# Side-chain changes in a minibinder against a GyrI-like protein

The target was a bacterial GyrI-like domain-containing protein, possibly a single domain of it. Its binding site spanned a helix, neighboring strands and several loops, which an 88-residue minibinder faced mainly with its second and fourth helices. All structures and binding changes described here were computed, not observed experimentally.

Target sequence: MEVKIEKFPPLRVAFVRHVGPYDQCEAAWHKLCSHSEIFGCCSCGDPEQLMIGVCHDDPDVVPPEKIRYDAGVTVSDDFQPPEGVEVQELQGGDYGVIVHYGSYDGLLADYKWFYNEWLPGSGRKARSGPTLEIYRNSPSDTPPEKLETEIRIPLRDA

Starting binder: GVEKYLKEIERLVKEYRKNKGNKKLRREIRKKIIDLMIEILEKGLATEESVERIYKLIRKTGDNLLYFAFYFLFRKKFGKGIPKLWKQ

Here is the predicted structure of the unmutated complex.
């Protein structure tokens, strides 16, 4: 498994928060997608919008009923959220980047490998802040074994 | 019925495809297609048949955001009942 260290700009994300086990977030995504204005908000010249999961809590530490996950889409600086949708800014800087190939059930193993195996030998330290899941393709047209999820784990600057 | 919505989605998909490189117009079209899908769902017009027909139309766009919106809008109503629409 390969980790690339990349520097990213800050991201503005329109989101609906799910509180509870990470695998029960579908209602938050449905609520987000019911606001079509989110998907048309980017101005000319903006980068393509990203479907992004914002994972705030370590499931090994935080009780399942308190886990926070945000179902989100990147939006422009001037986007005004409708009622029921919030906006946050995700910090820019250095991230460890993994691309997960396969079912979402395998994502936890990648996180554990990163923190237990890669990070200690990397010379880098984790930064506080959420980990990010960028969903590169859709389950509507992609079988589970072909899904591609980009994981971004925040690092302290070198 | 659902036919008027499907005809409008088809018209919008054709316009989307004709306007490669016009990012602003494509974003506006995406929003309009999502609005129609929401309306189909709200009016109780979503069936396995109509949802499959929507997918066959929108897959011609190549628009990943539209595919995600389609998935999450209709999956909750049908749960595991939505047909598998994988390309392979």
């Amino acid at each position: 498994m390969e980790v690339k260290i990349e520097k990213f700009p800050p991201l503005r994300v329109a989101f609906v928060r799910h509180v509870g086990p990470y695998d029960q977030c579908e209602a938050a995504w449905h609520k987000l997608c019911s606001h079509s204005e989110i998907f048309g908000c980017c101005s000319c010249g903006d980068p393509e919008q990203l479907m992004i999961g914002v994972c705030h809590d370590d499931p090994d530490v935080v009780p399942p009923e308190k886990i926070r996950y945000d179902a989100g889409v990147t939006v422009s600086d001037d986007f005004q959220p409708p009622e029921g949708v919030e906006v946050q800014e995700l910090q820019g800087g250095d991230y460890g980047v993994i691309v997960h190939y396969g079912s979402y059930d395998g994502l936890l193993a990648d996180y554990k490998w990163f923190y237990n195996e890669w990070l200690p030998g990397s010379g880098r330290k984790a930064r506080s802040g959420p980990t990010l899941e960028i969903y590169r393709n859709s389950p509507s047209d992609t079988p589970p074994e072909k899904l591609e999820t980009e994981i971004r784990i925040p690092l302290r600057d070198a | 019925g659902v036919e008027k919505y499907l005809k409008e989605i088809e018209r919008l998909v054709k316009e989307y495809r004709k306007n490669k490189g016009n990012k602003k117009l494509r974003r506006e079209i995406r929003k309009k297609i999502i609005d129609l899908m929401i309306e189909i769902l709200e009016k109780g017009l979503a069936t396995e048949e109509s949802v499959e027909r929507i997918y066959k139309l929108i897959r011609k766009t190549g628009d990943n955001l539209l595919y995600f919106a389609f998935y999450f809008l209709f999956r909750k109503k049908f749960g595991k009942g939505i047909p598998k629409l994988w390309k392979q």

Each change was made to the binder, on the best design so far.

## 1. Y55->I + K76->A

Computed binding was essentially unchanged. Binder Y55, in helix 3, had rested against target D141, and K76, in helix 4, against target H30. Isoleucine only grazed target S140 and alanine made no lasting contact, suggesting that neither original contact was essential. The starting design was retained.

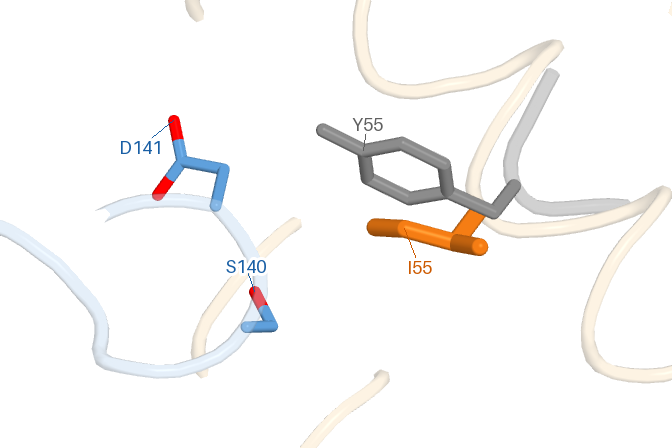
Y55->I near target S140 and D141, with the old side chain gray, the new one orange and target residues blue. In every panel, a dashed line is a polar contact in that particular model; the text goes by what most predictions agree on, which may be fewer bonds.

## 2. N64->W

This design was predicted to bind worse. In helix 4, N64 had hydrogen-bonded to the backbone of target R136. Tryptophan instead lay against target M51 and R136, and its bulky ring was probably a poorer match for the exposed backbone than a small amide.

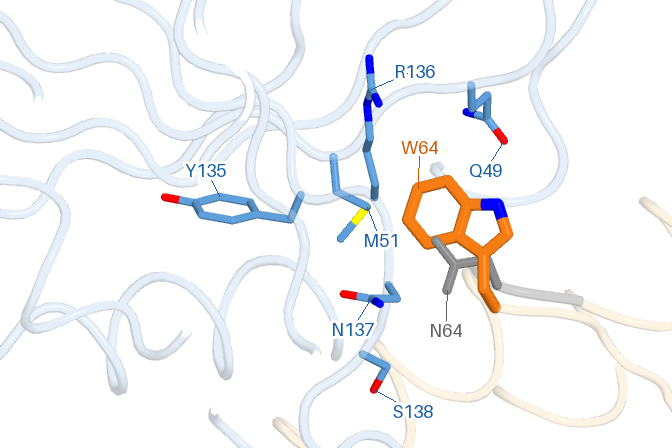
N64->W beside target M51, R136 and S138.

## 3. N64->S + A69->W

The pair produced a large predicted loss, and the complex could not be modelled reliably. Binder N64 had bonded to target R136, and A69 had sat against target F39. Tryptophan may have overfilled the space at 69, although its effect could not be separated from that of serine.

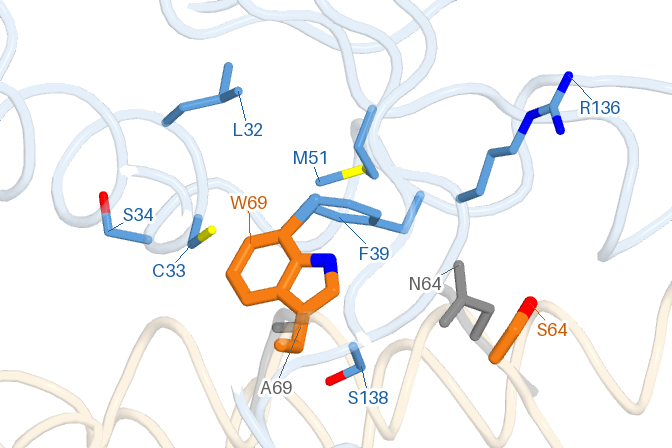
N64->S + A69->W near target C33, F39 and R136.

## 4. A69->T

Computed binding went up. Threonine kept alanine's contact with target F39 and also reached target C33, probably filling a small gap beneath helix 4. Binder K76 lost contact with target H30. This became the best design so far.

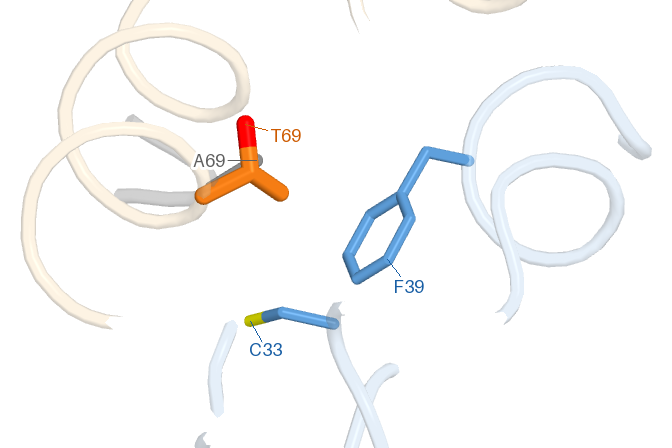
A69->T beside target C33 and F39.

## 5. F68->I

Isoleucine was strongly disfavored by the calculation. The F68 ring, in helix 4, had contacted target M51, Y135, N137, S138 and P139, whereas isoleucine reached only M51 and S138. A short, branched side chain apparently could not span this pocket, despite being hydrophobic.

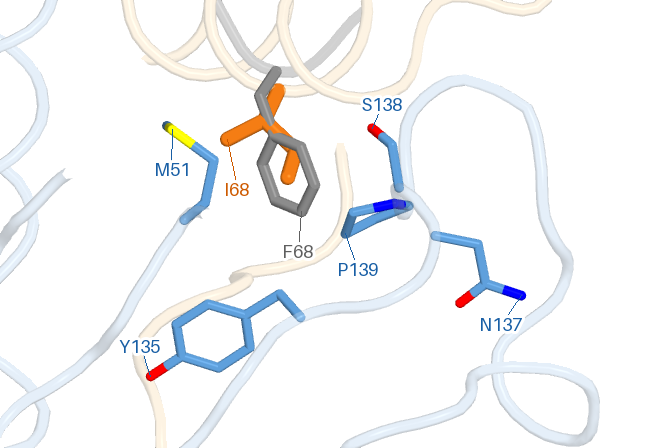
F68->I among target M51, Y135, S138 and P139.

## 6. D35->K

Reversing this charge in helix 2 left predicted binding about level, and the change was not kept. Aspartate's hydrogen bond to target S36 gave way to a glancing lysine contact, while binder I38 came to rest against S36. The bond appeared dispensable.

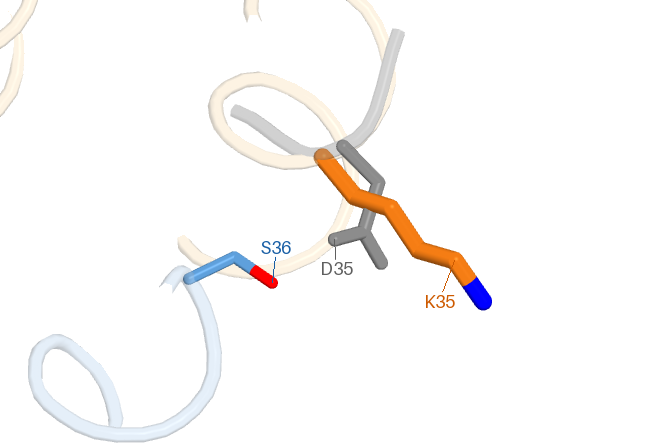
D35->K beside target S36.

## 7. F68->R

Computed binding fell sharply. Like phenylalanine, arginine reached target M51, Y135 and P139, and it added hydrogen bonds to target Y104 and the N137 backbone. These probably did not repay the cost of placing a charge against nonpolar surface. Binder R30 also lost its bonds to target F39 and Q49.

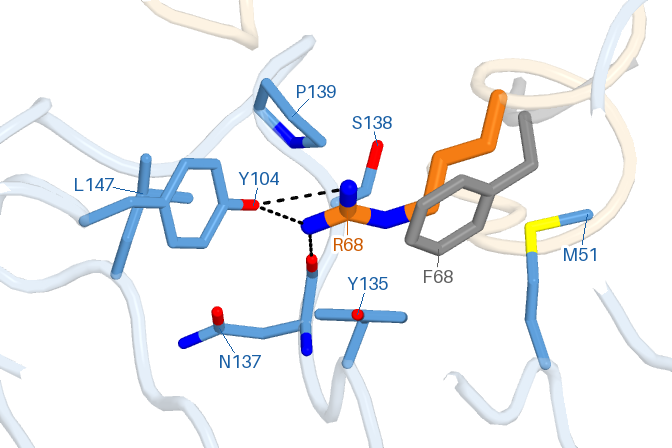
F68->R among target M51, Y104, Y135, N137 and P139.

## 8. F68->Q + I82->S + P83->M

This design underperformed in silico. Glutamine touched target M51 and S138 and bonded to the N137 backbone, but lost the ring's contacts with Y135 and P139. Binder loop positions 82 and 83 had no persistent target contact before or after, making the polar glutamine the likeliest, though unproven, cause.

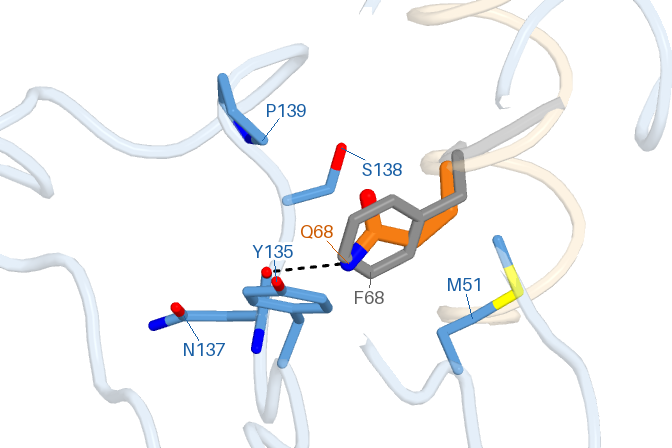
F68->Q among target M51, Y135, N137 and S138.

## 9. F68->M + L85->I

Predicted binding held roughly steady, and neither change was kept. Methionine preserved contact with target M51, Y135 and S138, though not N137 or P139. In the binder's terminal loop, L85 had leaned on target Y104, while isoleucine only brushed target S140. Binder N64 also lost its bond to target R136, suggesting that this particular bond was not essential.

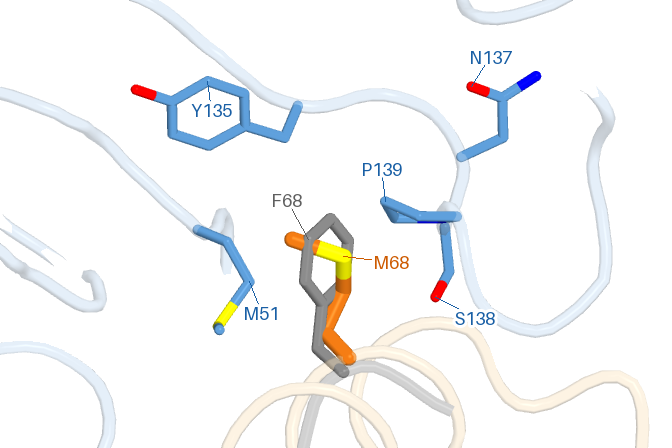
F68->M among target M51, Y135 and S138.

## 10. I82->L

The calculation showed no clear difference. Neither residue engaged the target consistently from this loop position, and the best design so far stood.

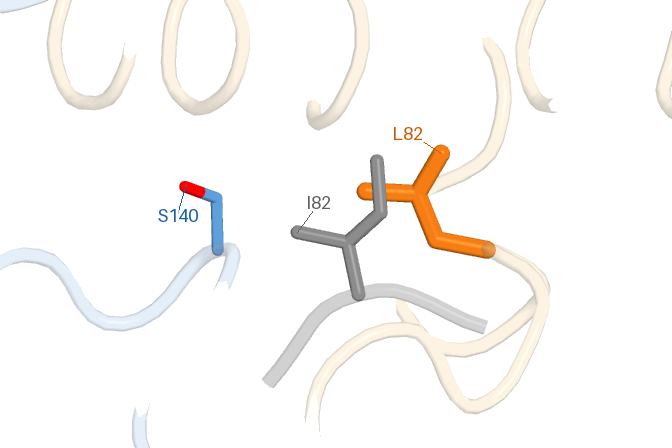
I82->L with target S140.

## 11. E28->K + I34->V + Y67->A

These changes gave a predicted loss. Binder position 28 stayed clear of the target, and V34, like isoleucine, touched target S36 and F39. A67 kept the backbone hydrogen bonds to target S138 and S140 but lost tyrosine's contact with target D141. Binder R27 gained a salt bridge to target D46, while R30 lost its bond to the F39 backbone. Reduced packing at 34 or 67 was a plausible cause, but neither was tested alone.

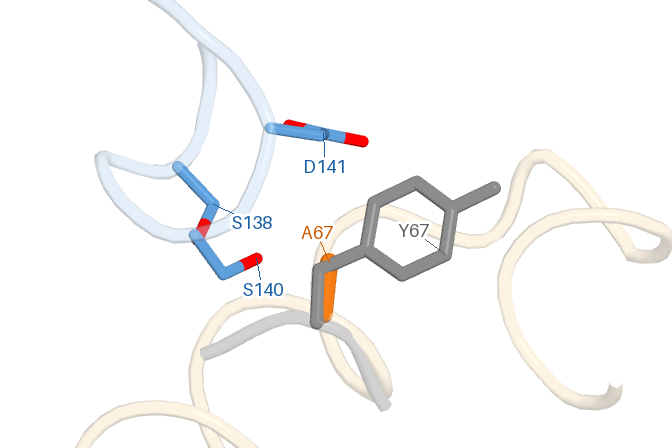
Y67->A near target S138, S140 and D141.

## 12. F68->M

Alone, methionine performed about as well as phenylalanine in silico and was not adopted. It again contacted target M51, Y135 and S138, giving up N137 and P139. The pocket therefore seemed to need nonpolar reach rather than an aromatic ring.

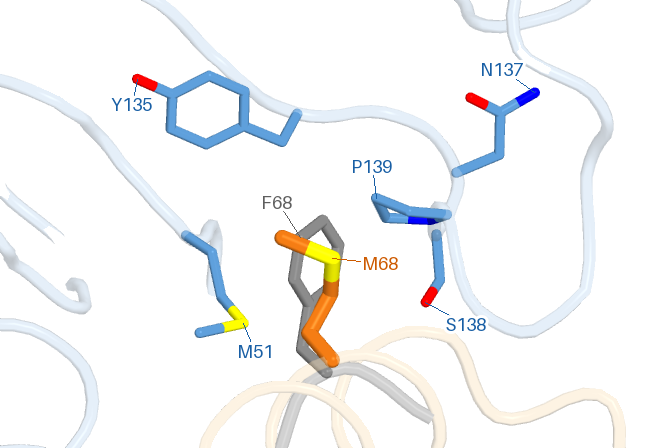
F68->M among target M51, Y135, S138 and P139.

## 13. K31->N + L65->F + R75->W

This design was predicted to bind far worse, with no dependable binding geometry. Binder K31 had lain against target S36 and E37, L65 against target Q49 and M51, and R75 had formed a salt bridge with target E26. Crowding at 65 or loss of the charge pair could have contributed, but no single cause was established.

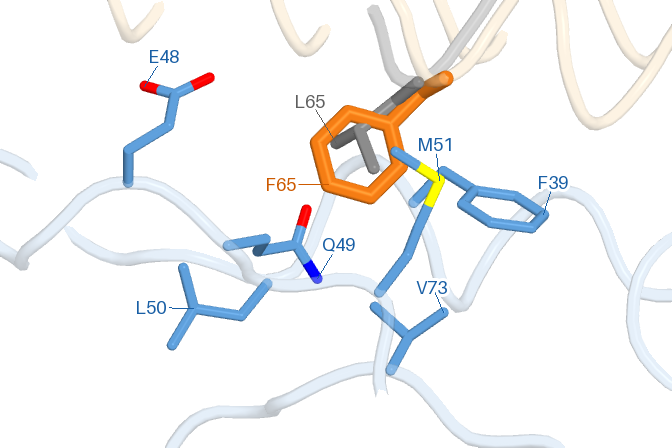
L65->F near target F39, Q49 and M51.

## 14. R30->S + N64->P

The predicted loss was large, and the binder's placement became uncertain. Binder R30 had hydrogen-bonded to target Q49 and the F39 backbone, and N64 to the target R136 backbone. Serine was probably too short to replace arginine, and proline cannot donate a hydrogen bond. Either change might have been responsible.

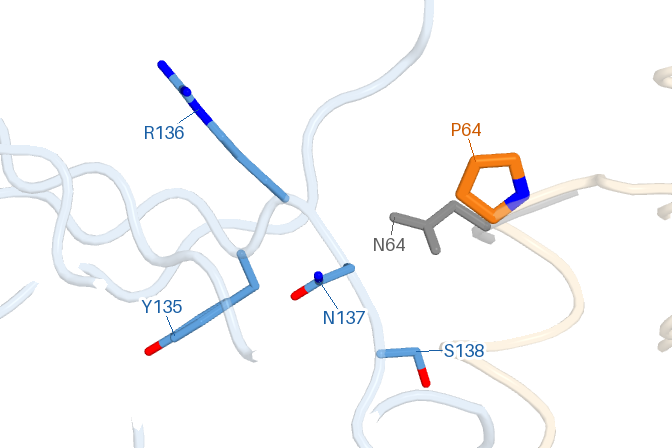
N64->P near target R136, N137 and S138.

## 15. F72->H + K76->M

This pair outperformed the best design so far in silico. Histidine kept phenylalanine's contacts with target W29 and C33 and added a hydrogen bond to target E26. Where K76 had made no stable contact, methionine lay across target E26, A27 and H30. Binder F68 lost contact with target P139. Both changes plausibly improved the fit of helix 4 to the target helix, and they were carried forward together without separate tests.

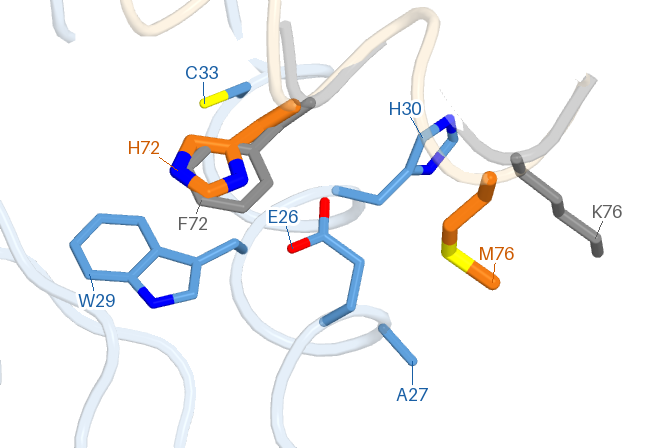
F72->H + K76->M against target E26, A27, W29, H30 and C33.

## 16. D35->K + F68->M + W86->A

The combination gave a predicted gain. Binder K35 gave up the hydrogen bond to target S36, M68 retained target M51, Y135 and S138, and A86 lost tryptophan's contact with target S140. Meanwhile, binder I38 reached S36, and N64 touched target N137 and bonded to the S138 backbone. The changes at 35 and 68 had each been neutral earlier, so the gain may have come from W86->A or from the changes acting together; the contacts did not settle this. All were carried forward.

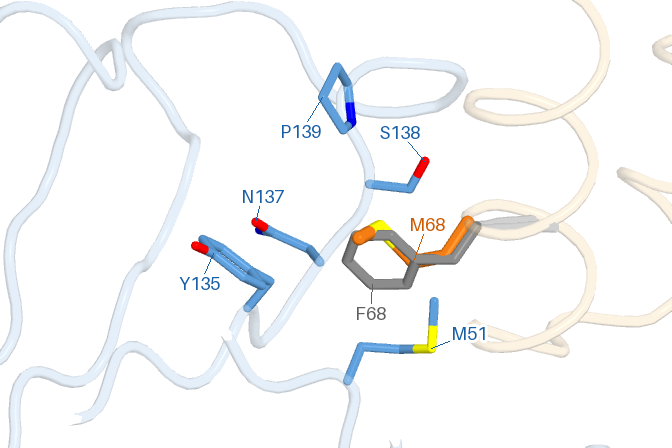
F68->M among target M51, Y135, N137 and S138.

## 17. K31->A + I34->V + Y67->A

Computed binding went down. Binder A31 lost lysine's packing against target S36 and E37, only skimming the surface. V34 kept its partners, while A67 again retained its backbone bonds but lost target D141. The salt bridge between binder K87 and target D23 also disappeared. The changes at 34 and 67 were shared with design 11, which strengthened the case against that pair without distinguishing between them.

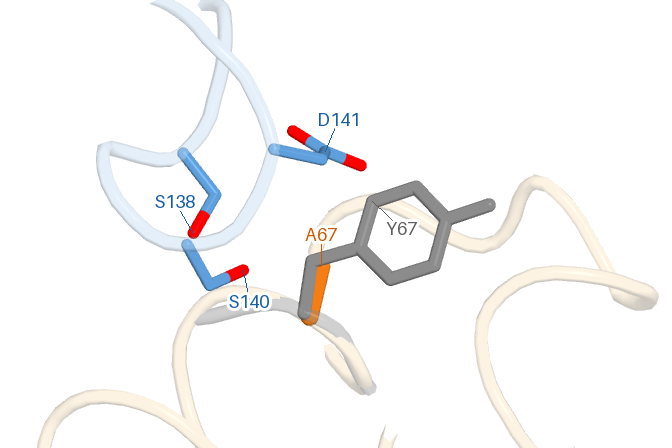
Y67->A beside target S138, S140 and D141.

## The best design and the target's preferences

Design 16 was the best overall, carrying D35->K + F68->M + A69->T + F72->H + K76->M + W86->A. It was predicted to bind far better than the starting design, with a confidently modelled interface.

Final binder: GVEKYLKEIERLVKEYRKNKGNKKLRREIRKKIIKLMIEILEKGLATEESVERIYKLIRKTGDNLLYMTFYHLFRMKFGKGIPKLAKQ

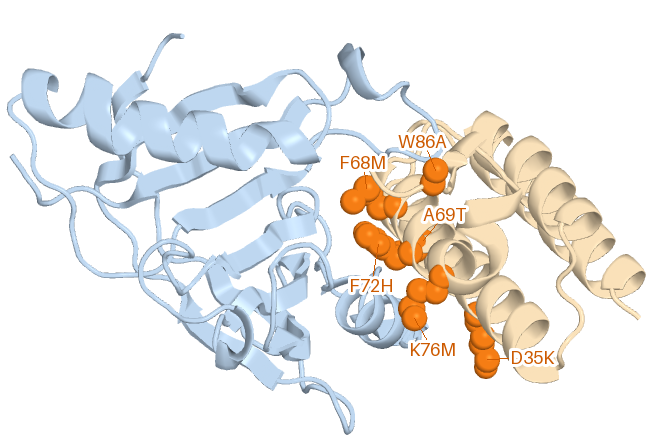
The final complex, with the target pale blue, the binder pale orange and side chains that differ from the start as orange spheres.

Binder helix 4 carried most of the interface. At position 68, the predictions favored phenylalanine or methionine, nonpolar side chains able to span target M51 and Y135. At 69, they favored threonine over alanine against target C33 and F39. H72 and M76 were favored as a pair along the target helix, although the histidine's bond to target E26 was absent from the final model.

The best designs also kept binder N64 beside the target's R136–S138 backbone, L65 on target M51, Y67 on target D141 and R75 paired with target E26. In helix 2, they kept R30 bonded to the target F39 backbone, with K31 and I34 against target S36. Apart from N64, these residues were changed only in combination, so their individual importance remained uncertain.

The predictions argued against isoleucine, arginine and probably glutamine at 68, tryptophan at 64 and possibly 69, and shortening 34 and 67 together. Overall, they favored close, suitably sized packing along helix 4 over extra bulk or added hydrogen bonds alone.